A tryptophan lay at the heart of the binding site on the mitochondrial ubiquinone biosynthesis protein COQ4 homolog from Leishmania infantum, with nonpolar residues to one side and a charged edge to the other. A 90-residue minibinder covered this surface with its second and third helices. All structures and outcomes described here were predicted by computation, and none came from a binding experiment.

Target sequence: MKNCMMADQRGRSILKHQPVVGDEALEFSRGLAPSTFGFRYAAYMDRNHFLPSGRTAVKHIADPTLAYVMTRYRQCHDFVHIITGCGRSIEEELAVKIFEWKHTGLPLGLLSLLGGAPRLAAAQWAHMRLYWEWASRNAPCSRHGEPAVPMYLNVPWEDMLAKEYDEVVAYTGITPLPQFLEKRQQH

Starting binder: SEVLRLIREIVEILLRDPSPNIRLVAGFLRFYHRLAERVDADPNPTGEERARSAYIVAFIVEVLAEAVRDSGNPEARRLYRELLRAYRAQ

Backbone model:
């Protein structure tokens, strides 16, 4: 993760300035129009009783830069839920873990995939193939022949809270999972 | 079953792939393949178990398409074509 951030000017700026999403960003977001990215973030956090301050510091990491990268990852994970349209059901969490694996190239959620997917009923398993396909098309940072989709740790989520949801999604270039699944069911 | 046997053969090839990421995907698929094998070996599986196992196999076939393509291994590609024929036949 750190090396992917260092490869891009935005990632280098983020590692230098180390922005942190605070509880004040959540309060600001609650006051935004329902169509905004920030309002959806606040609704997600409030529905699940999450606070940005609860996503902070990993103990026992001596390197301050690596400790910051882990904090950044934890906070950005919530934003990934918003742009992908993935809630917190077990299969949606697995979809996000597949997305993050393909996005970073690191098996960060492998234990969850091995432990979580066997607990799914047949109805939930019916979508797992589609989740893999969706992640394969939407998660890679670079697409051959097109400008690279930003590495999500390098996206300035903090500065986009007031933007329209669809504008932020367009910035990432992804198709949210519900929209992807809806297209499959029409045929 | 032939589908499960072919999956096993492809996974065994990919477990020895030069790419660490392909080996990791193969190990991940091996775990799910064993779940499907348990149901296949059961003389009296429930309807729910059969349905779940069928979807697990569909997932494995989907992931293998990508892994085999990324590997570039000719034998894995040949076996994957056989797998698709067997899978579509059932």
């Amino acid at each position: 993760m750190k090396n992917c951030m260092m490869a891009d000017q935005r990632g280098r700026s983020i590692l230098k300035h180390q922005p942190v999403v605070g509880d004040e960003a959540l309060e600001f977001s609650r006051g935004l129009a329902p169509s905004t990215f920030g309002f959806r973030y606040a609704a997600y956090m409030d529905r699940n009783h999450f606070l940005p301050s609860g996503r902070t510091a990993v103990k026992h990491i001596a390197d301050p830069t690596l400790a910051y990268v882990m904090t950044r990852y934890r906070q950005c994970h919530d934003f990934v839920h918003i742009i992908t349209g993935c809630g917190r059901s077990i299969e949606e969490e697995l979809a996000v873990k597949i997305f993050e694996w393909k996005h970073t190239g690191l098996p960060l959620g492998l234990l969850s995939l091995l432990g979580g997917a066997p607990r799914l009923a047949a109805a939930q398993w019916a979508h797992m193939r589609l989740y893999w396909e969706w992640a394969s098309r939407n998660a890679p940072c670079s697409r051959h022949g097109e400008p690279a989709v930003p590495m999500y740790l390098n996206v300035p989520w903090e500065d986009m809270l007031a933007k329209e949801y669809d504008e932020v999604v367009a910035y990432t270039g992804i198709t949210p999972l519900p929209q992807f699944l809806e297209k499959r069911q029409q045929h | 079953s032939e589908v499960l046997r072919l999956i096993r053969e492809i996974v065994e090839i990919l477990l020895r792939d030069p790419s660490p990421n392909i080996r990791l995907v193969a190990g991940f698929l091996r775990f799910y393949h064993r779940l499907a094998e348990r149901v296949d070996a059961d003389p009296n599986p429930t309807g729910e178990e059969r349905a779940r196992s069928a979807y697990i196999v569909a997932f494995i076939v989907e992931v293998l398409a990508e892994a085999v393509r990324d590997s570039g291994n000719p034998e894995a590609r040949r076996l994957y074509r056989e797998l698709l024929r067997a899978y579509r036949a059932q």

Each design was compared with its parent, the best binder up to that point.

## Design 1: E62H

E62H, in helix 3, was predicted to destabilize the complex greatly. The binder's glutamate had rested against target R129, close to the like charge of E133. With histidine, no reliable binding arrangement emerged, leaving no new contacts to explain the loss.

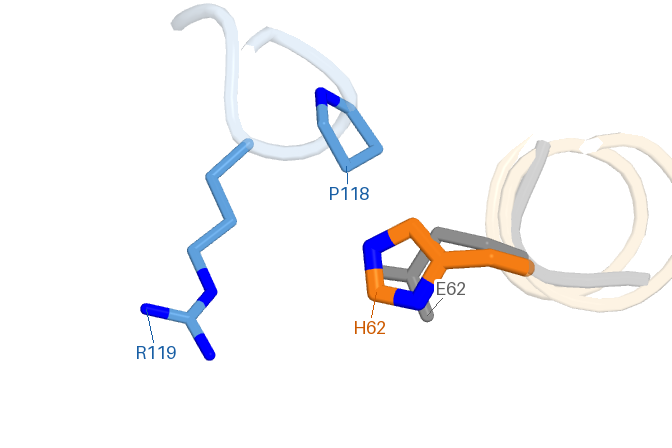
E62H with target P118 and R119, the parent overlaid on the new pose (old side chain gray, new one orange, target residues blue). Dashes in these pictures mark polar contacts in a single prediction; the text counts only contacts that most of the models share.

## Design 2: N21R/E62H

N21R/E62H ranked far lower than the parent. Binder N21, in helix 2, had only grazed target W101. The binder again could not be placed with confidence, so the added arginine did not rescue the histidine edit.

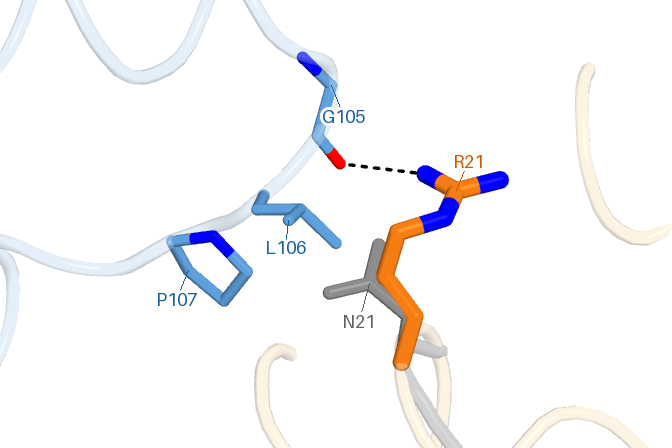
N21R with target G105, L106 and P107, the parent overlaid on the new pose.

## Design 3: E62R

E62R probably ranked lower. The arginine formed a salt bridge with target E133 and reached W132, but brought a positive charge near R129. Binder F31 also lost target L114 and P118. Repulsion and lost packing may have outweighed the new bridge.

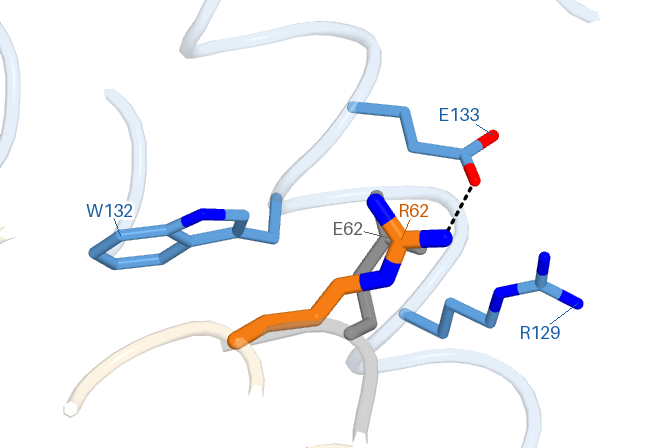
E62R beside target R129, W132 and E133.

## Design 4: Y55L

A large predicted destabilization followed Y55L, in helix 3. The tyrosine had lain across target A122, W125 and A126, and leucine gave no dependable pose. This parent may have relied on the ring's broad surface.

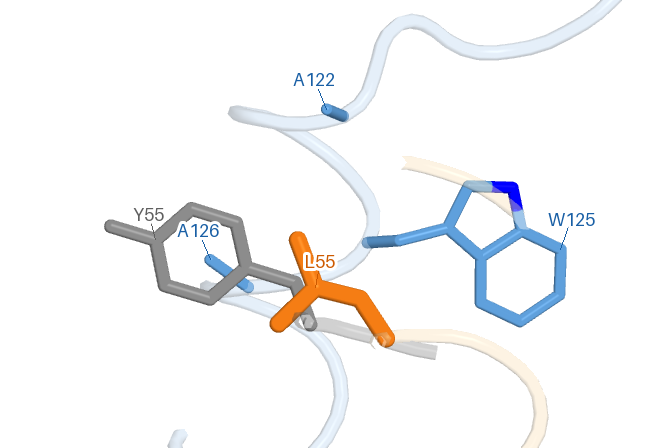
Y55L beside target A122, W125 and A126.

## Design 5: Y55M

Y55M also ranked far lower, and the binder's placement was uncertain. Methionine, though flexible and nonpolar, apparently could not replace the ring against target W125 in this parent.

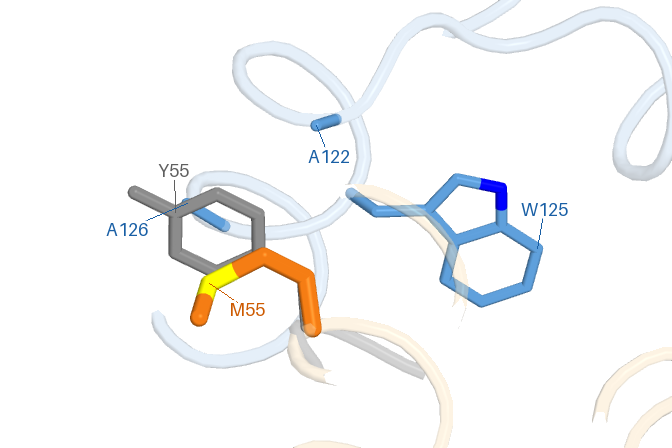
Y55M with target A122, W125 and A126.

## Design 6: A58W

A58W, in helix 3, left the ranking essentially unchanged and was not kept. Where alanine had scarcely reached target R129, tryptophan met M128, R129 and W132. However, binder V25 and F28 lost target W101, suggesting that packing was redistributed with little net gain.

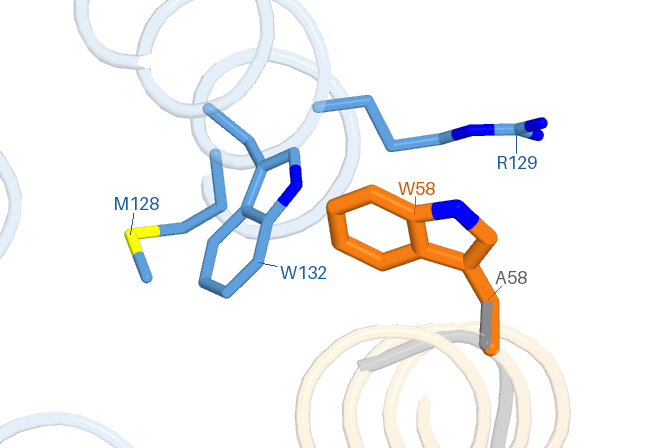
A58W with target M128, R129 and W132, the parent overlaid on the new pose.

## Design 7: Y32D/Y55M

Y32D/Y55M was predicted to destabilize the complex severely and yielded no trustworthy pose. Binder Y32, in helix 2, had hydrogen-bonded to the target's L113 backbone and touched A117, P118 and W125. Aspartate seemed ill suited to that nonpolar patch, but Y55M alone had already caused a large loss.

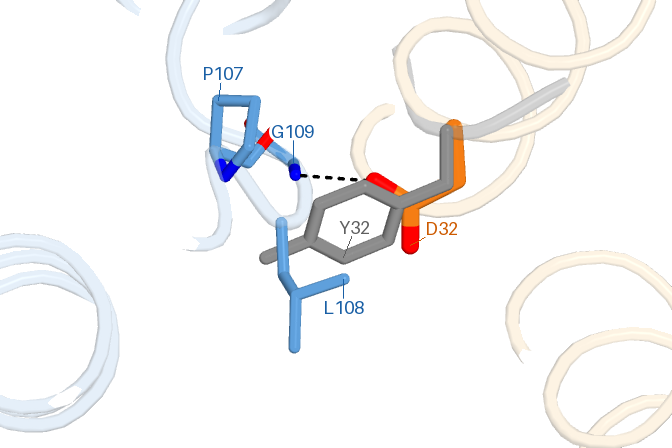
Y32D with target P107, L108 and G109, the parent overlaid on the new pose.

## Design 8: F31L/E62Q

F31L/E62Q ranked higher and became the parent. In helix 2, binder L31 kept target P118 while exchanging L114 for A117 and W125. Binder Q62 hydrogen-bonded to the side chain and backbone of target R129 and touched W132. A neutral amide plausibly relieved repulsion from E133, although neither edit was tested alone.

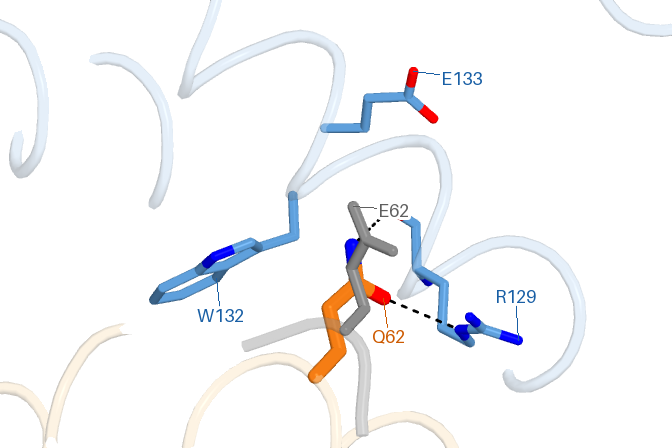
E62Q beside target R129, W132 and E133.

## Design 9: L31F/A58E/Q62H

L31F/A58E/Q62H was predicted to stabilize the complex further, and all three edits were carried forward. The restored F31 returned to target L114 and P118, binder E58 formed a salt bridge with R129, and binder H62 lay against R129, W132 and E133.

This sequence differed from design 1 only by A58E. Glutamate at 58 therefore made the difference when histidine occupied 62, perhaps by supplying the acidic partner that target R129 had lost.

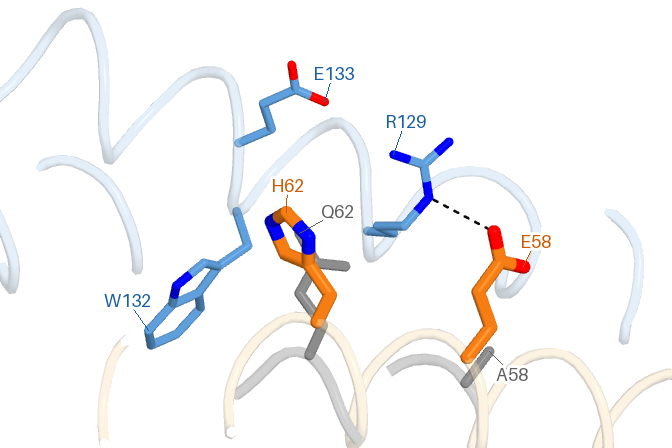
Q62H and A58E beside target R129, W132 and E133.

## Design 10: L35M/P45A

With L35M/P45A, the binder ranked far lower. Leucine in helix 2 had rested on target P118, which methionine only brushed, and binder R52 lost its hydrogen bond to that proline's backbone. Loop position 45 had no lasting target contact with either residue, though removing its proline may have loosened the binder. The two effects could not be separated.

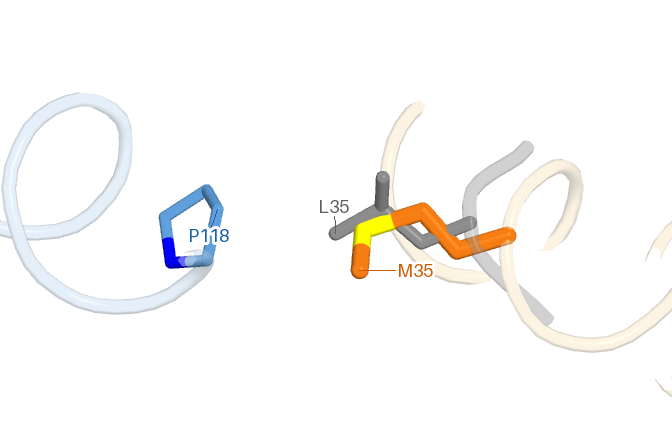
L35M beside target P118.

## Design 11: R52M

R52M, in helix 3, was predicted to destabilize the complex greatly. Arginine had donated a hydrogen bond to the target's P118 backbone while lying along A121, A122 and W125. Methionine's side chain cannot donate such a bond, which may explain why no convincing pose remained.

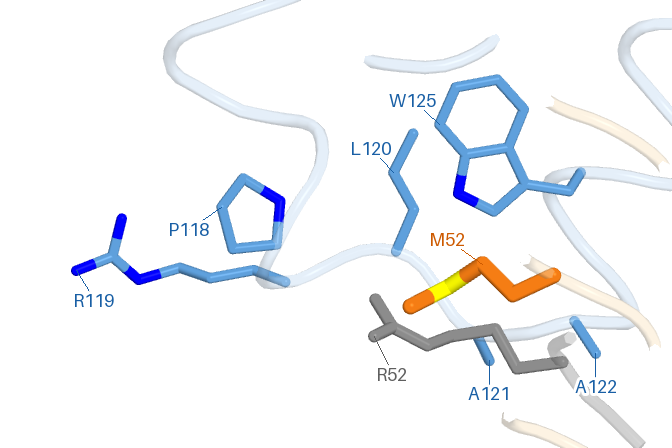
R52M with target P118, R119, L120, A121, A122 and W125.

## Design 12: Y32F

Y32F ranked about level with the parent and was set aside. Removing the hydroxyl eliminated the hydrogen bond to the target's L113 backbone, while the ring met L114, A117 and W125. That bond appeared dispensable.

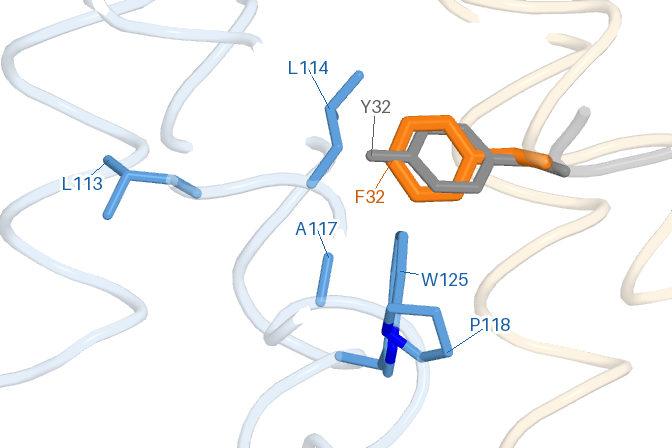
Y32F with target L113, L114, A117, P118 and W125.

## Design 13: Y32I

Y32I was predicted to stabilize the complex slightly, making it the new parent. Of the tyrosine's target partners, isoleucine retained only W125. A compact nonpolar side chain evidently sufficed, but the contacts did not explain the gain.

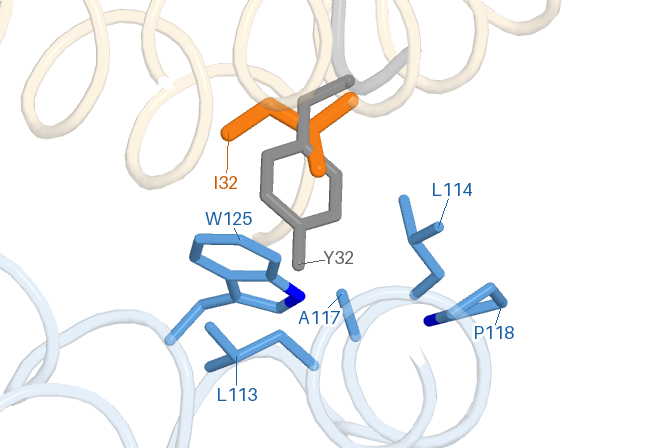
Y32I with target L113, L114, A117, P118 and W125.

## Design 14: N21R

N21R made no appreciable difference to the ranking and was not retained. In this parent, asparagine had hydrogen-bonded to target W101, whereas arginine leaned against it. The two interactions seemed roughly interchangeable.

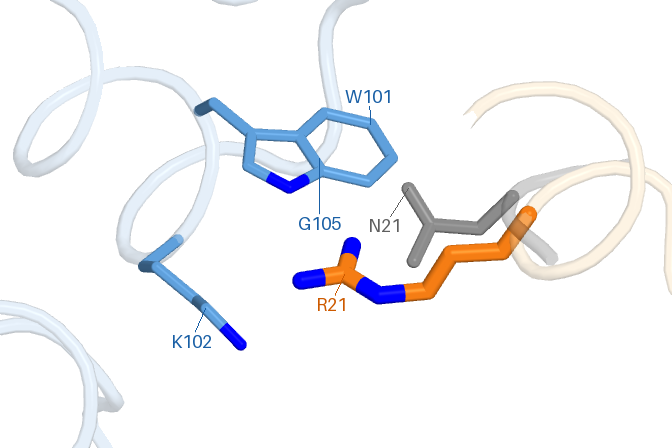
N21R beside target W101, K102 and G105.

## Design 15: I32F/L35M/E58R

I32F/L35M/E58R ranked about the same, so the parent stayed. Binder F32 added target L114, A117 and P118, and M35 maintained contact with P118. Binder R58 gave up the salt bridge and placed a like charge near target R129, but hydrogen-bonded to the A126 backbone. Gains and losses may have cancelled, and methionine at 35 was tolerable in this combination.

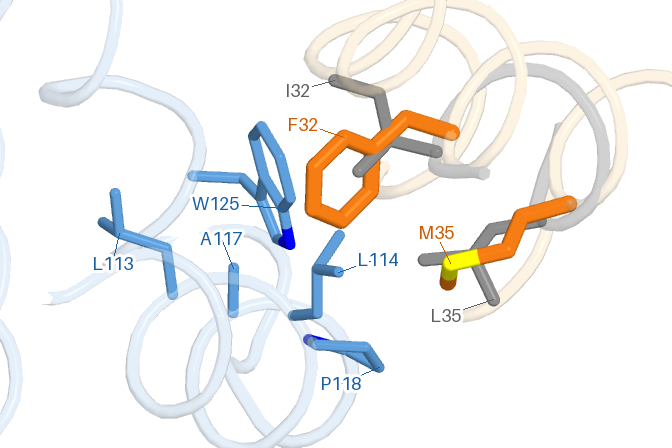
I32F and L35M with target L113, L114, A117, P118 and W125.

## Design 16: L24W

Predicted stability held steady with L24W, in helix 2, and the edit was dropped. Tryptophan kept the leucine's contact with target P107 and extended to W101 and L106. As in design 6, a wider footprint brought no clear advantage.

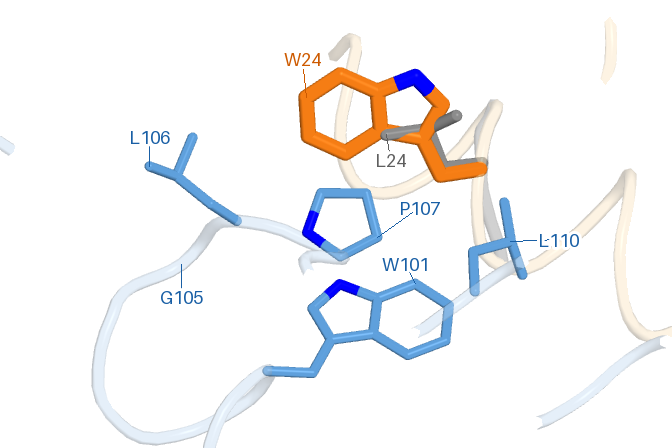
L24W with target W101, G105, L106, P107 and L110.

## Design 17: Y55L

Y55L ranked on a par with the parent and was not adopted. Leucine covered target A122, W125 and A126 as tyrosine had, although binder E58 lost its salt bridge. The same edit had been very costly in design 4, so the intervening edits may have made the interface less dependent on this ring.

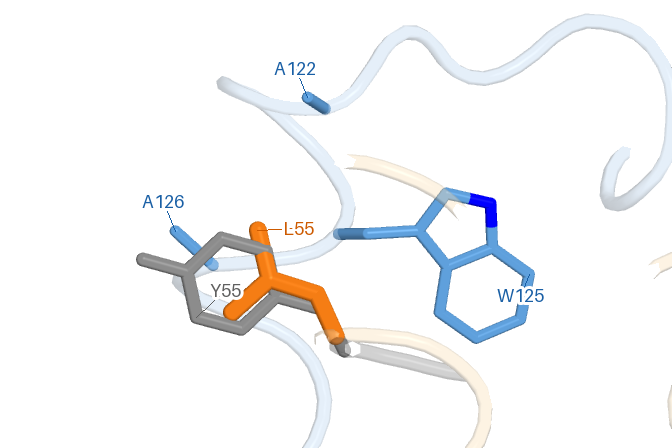
Y55L with target A122, W125 and A126.

## Design 18: H62F

H62F left predicted stability about where it was, and the parent was kept. Phenylalanine met target R129, W132 and E133 just as histidine had, suggesting that ring packing mattered more than polarity here once binder E58 was present.

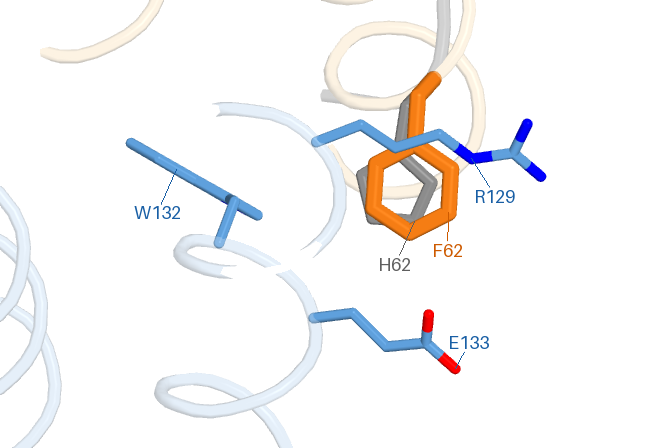
H62F beside target R129, W132 and E133.

## What the predictions favored

The best binder was design 13, which carried Y32I/A58E/E62H and ranked far higher than the start.

Final binder: SEVLRLIREIVEILLRDPSPNIRLVAGFLRFIHRLAERVDADPNPTGEERARSAYIVEFIVHVLAEAVRDSGNPEARRLYRELLRAYRAQ

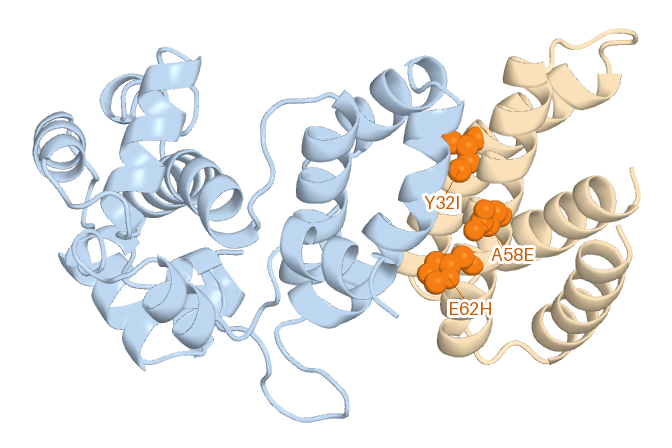
The final complex, with the target pale blue, the binder pale orange and the Y32I/A58E/E62H side chains as orange spheres.

The predictions favored a nonpolar face on helix 2, with binder L24, V25 and F28 over the target's W101 to L113 stretch, F31 and L35 on P118, and I32 on W125. From helix 3, binder Y55, I56 and F59 also surrounded target W125, while R52 combined packing with hydrogen bonds to the target backbone. At the charged edge, the preferred combination was glutamate at 58 facing target R129 and histidine or phenylalanine at 62 against W132. Binder E66 paired with target K102 but was never varied.

The predictions argued against methionine at 52, histidine at 62 without the neighboring glutamate, the L35M/P45A pair and, less certainly, arginine at 62. Tyrosine was the safer residue at 55, since leucine was tolerated only in the improved parent, and extra bulk at 21, 24 or 58 offered no predicted benefit.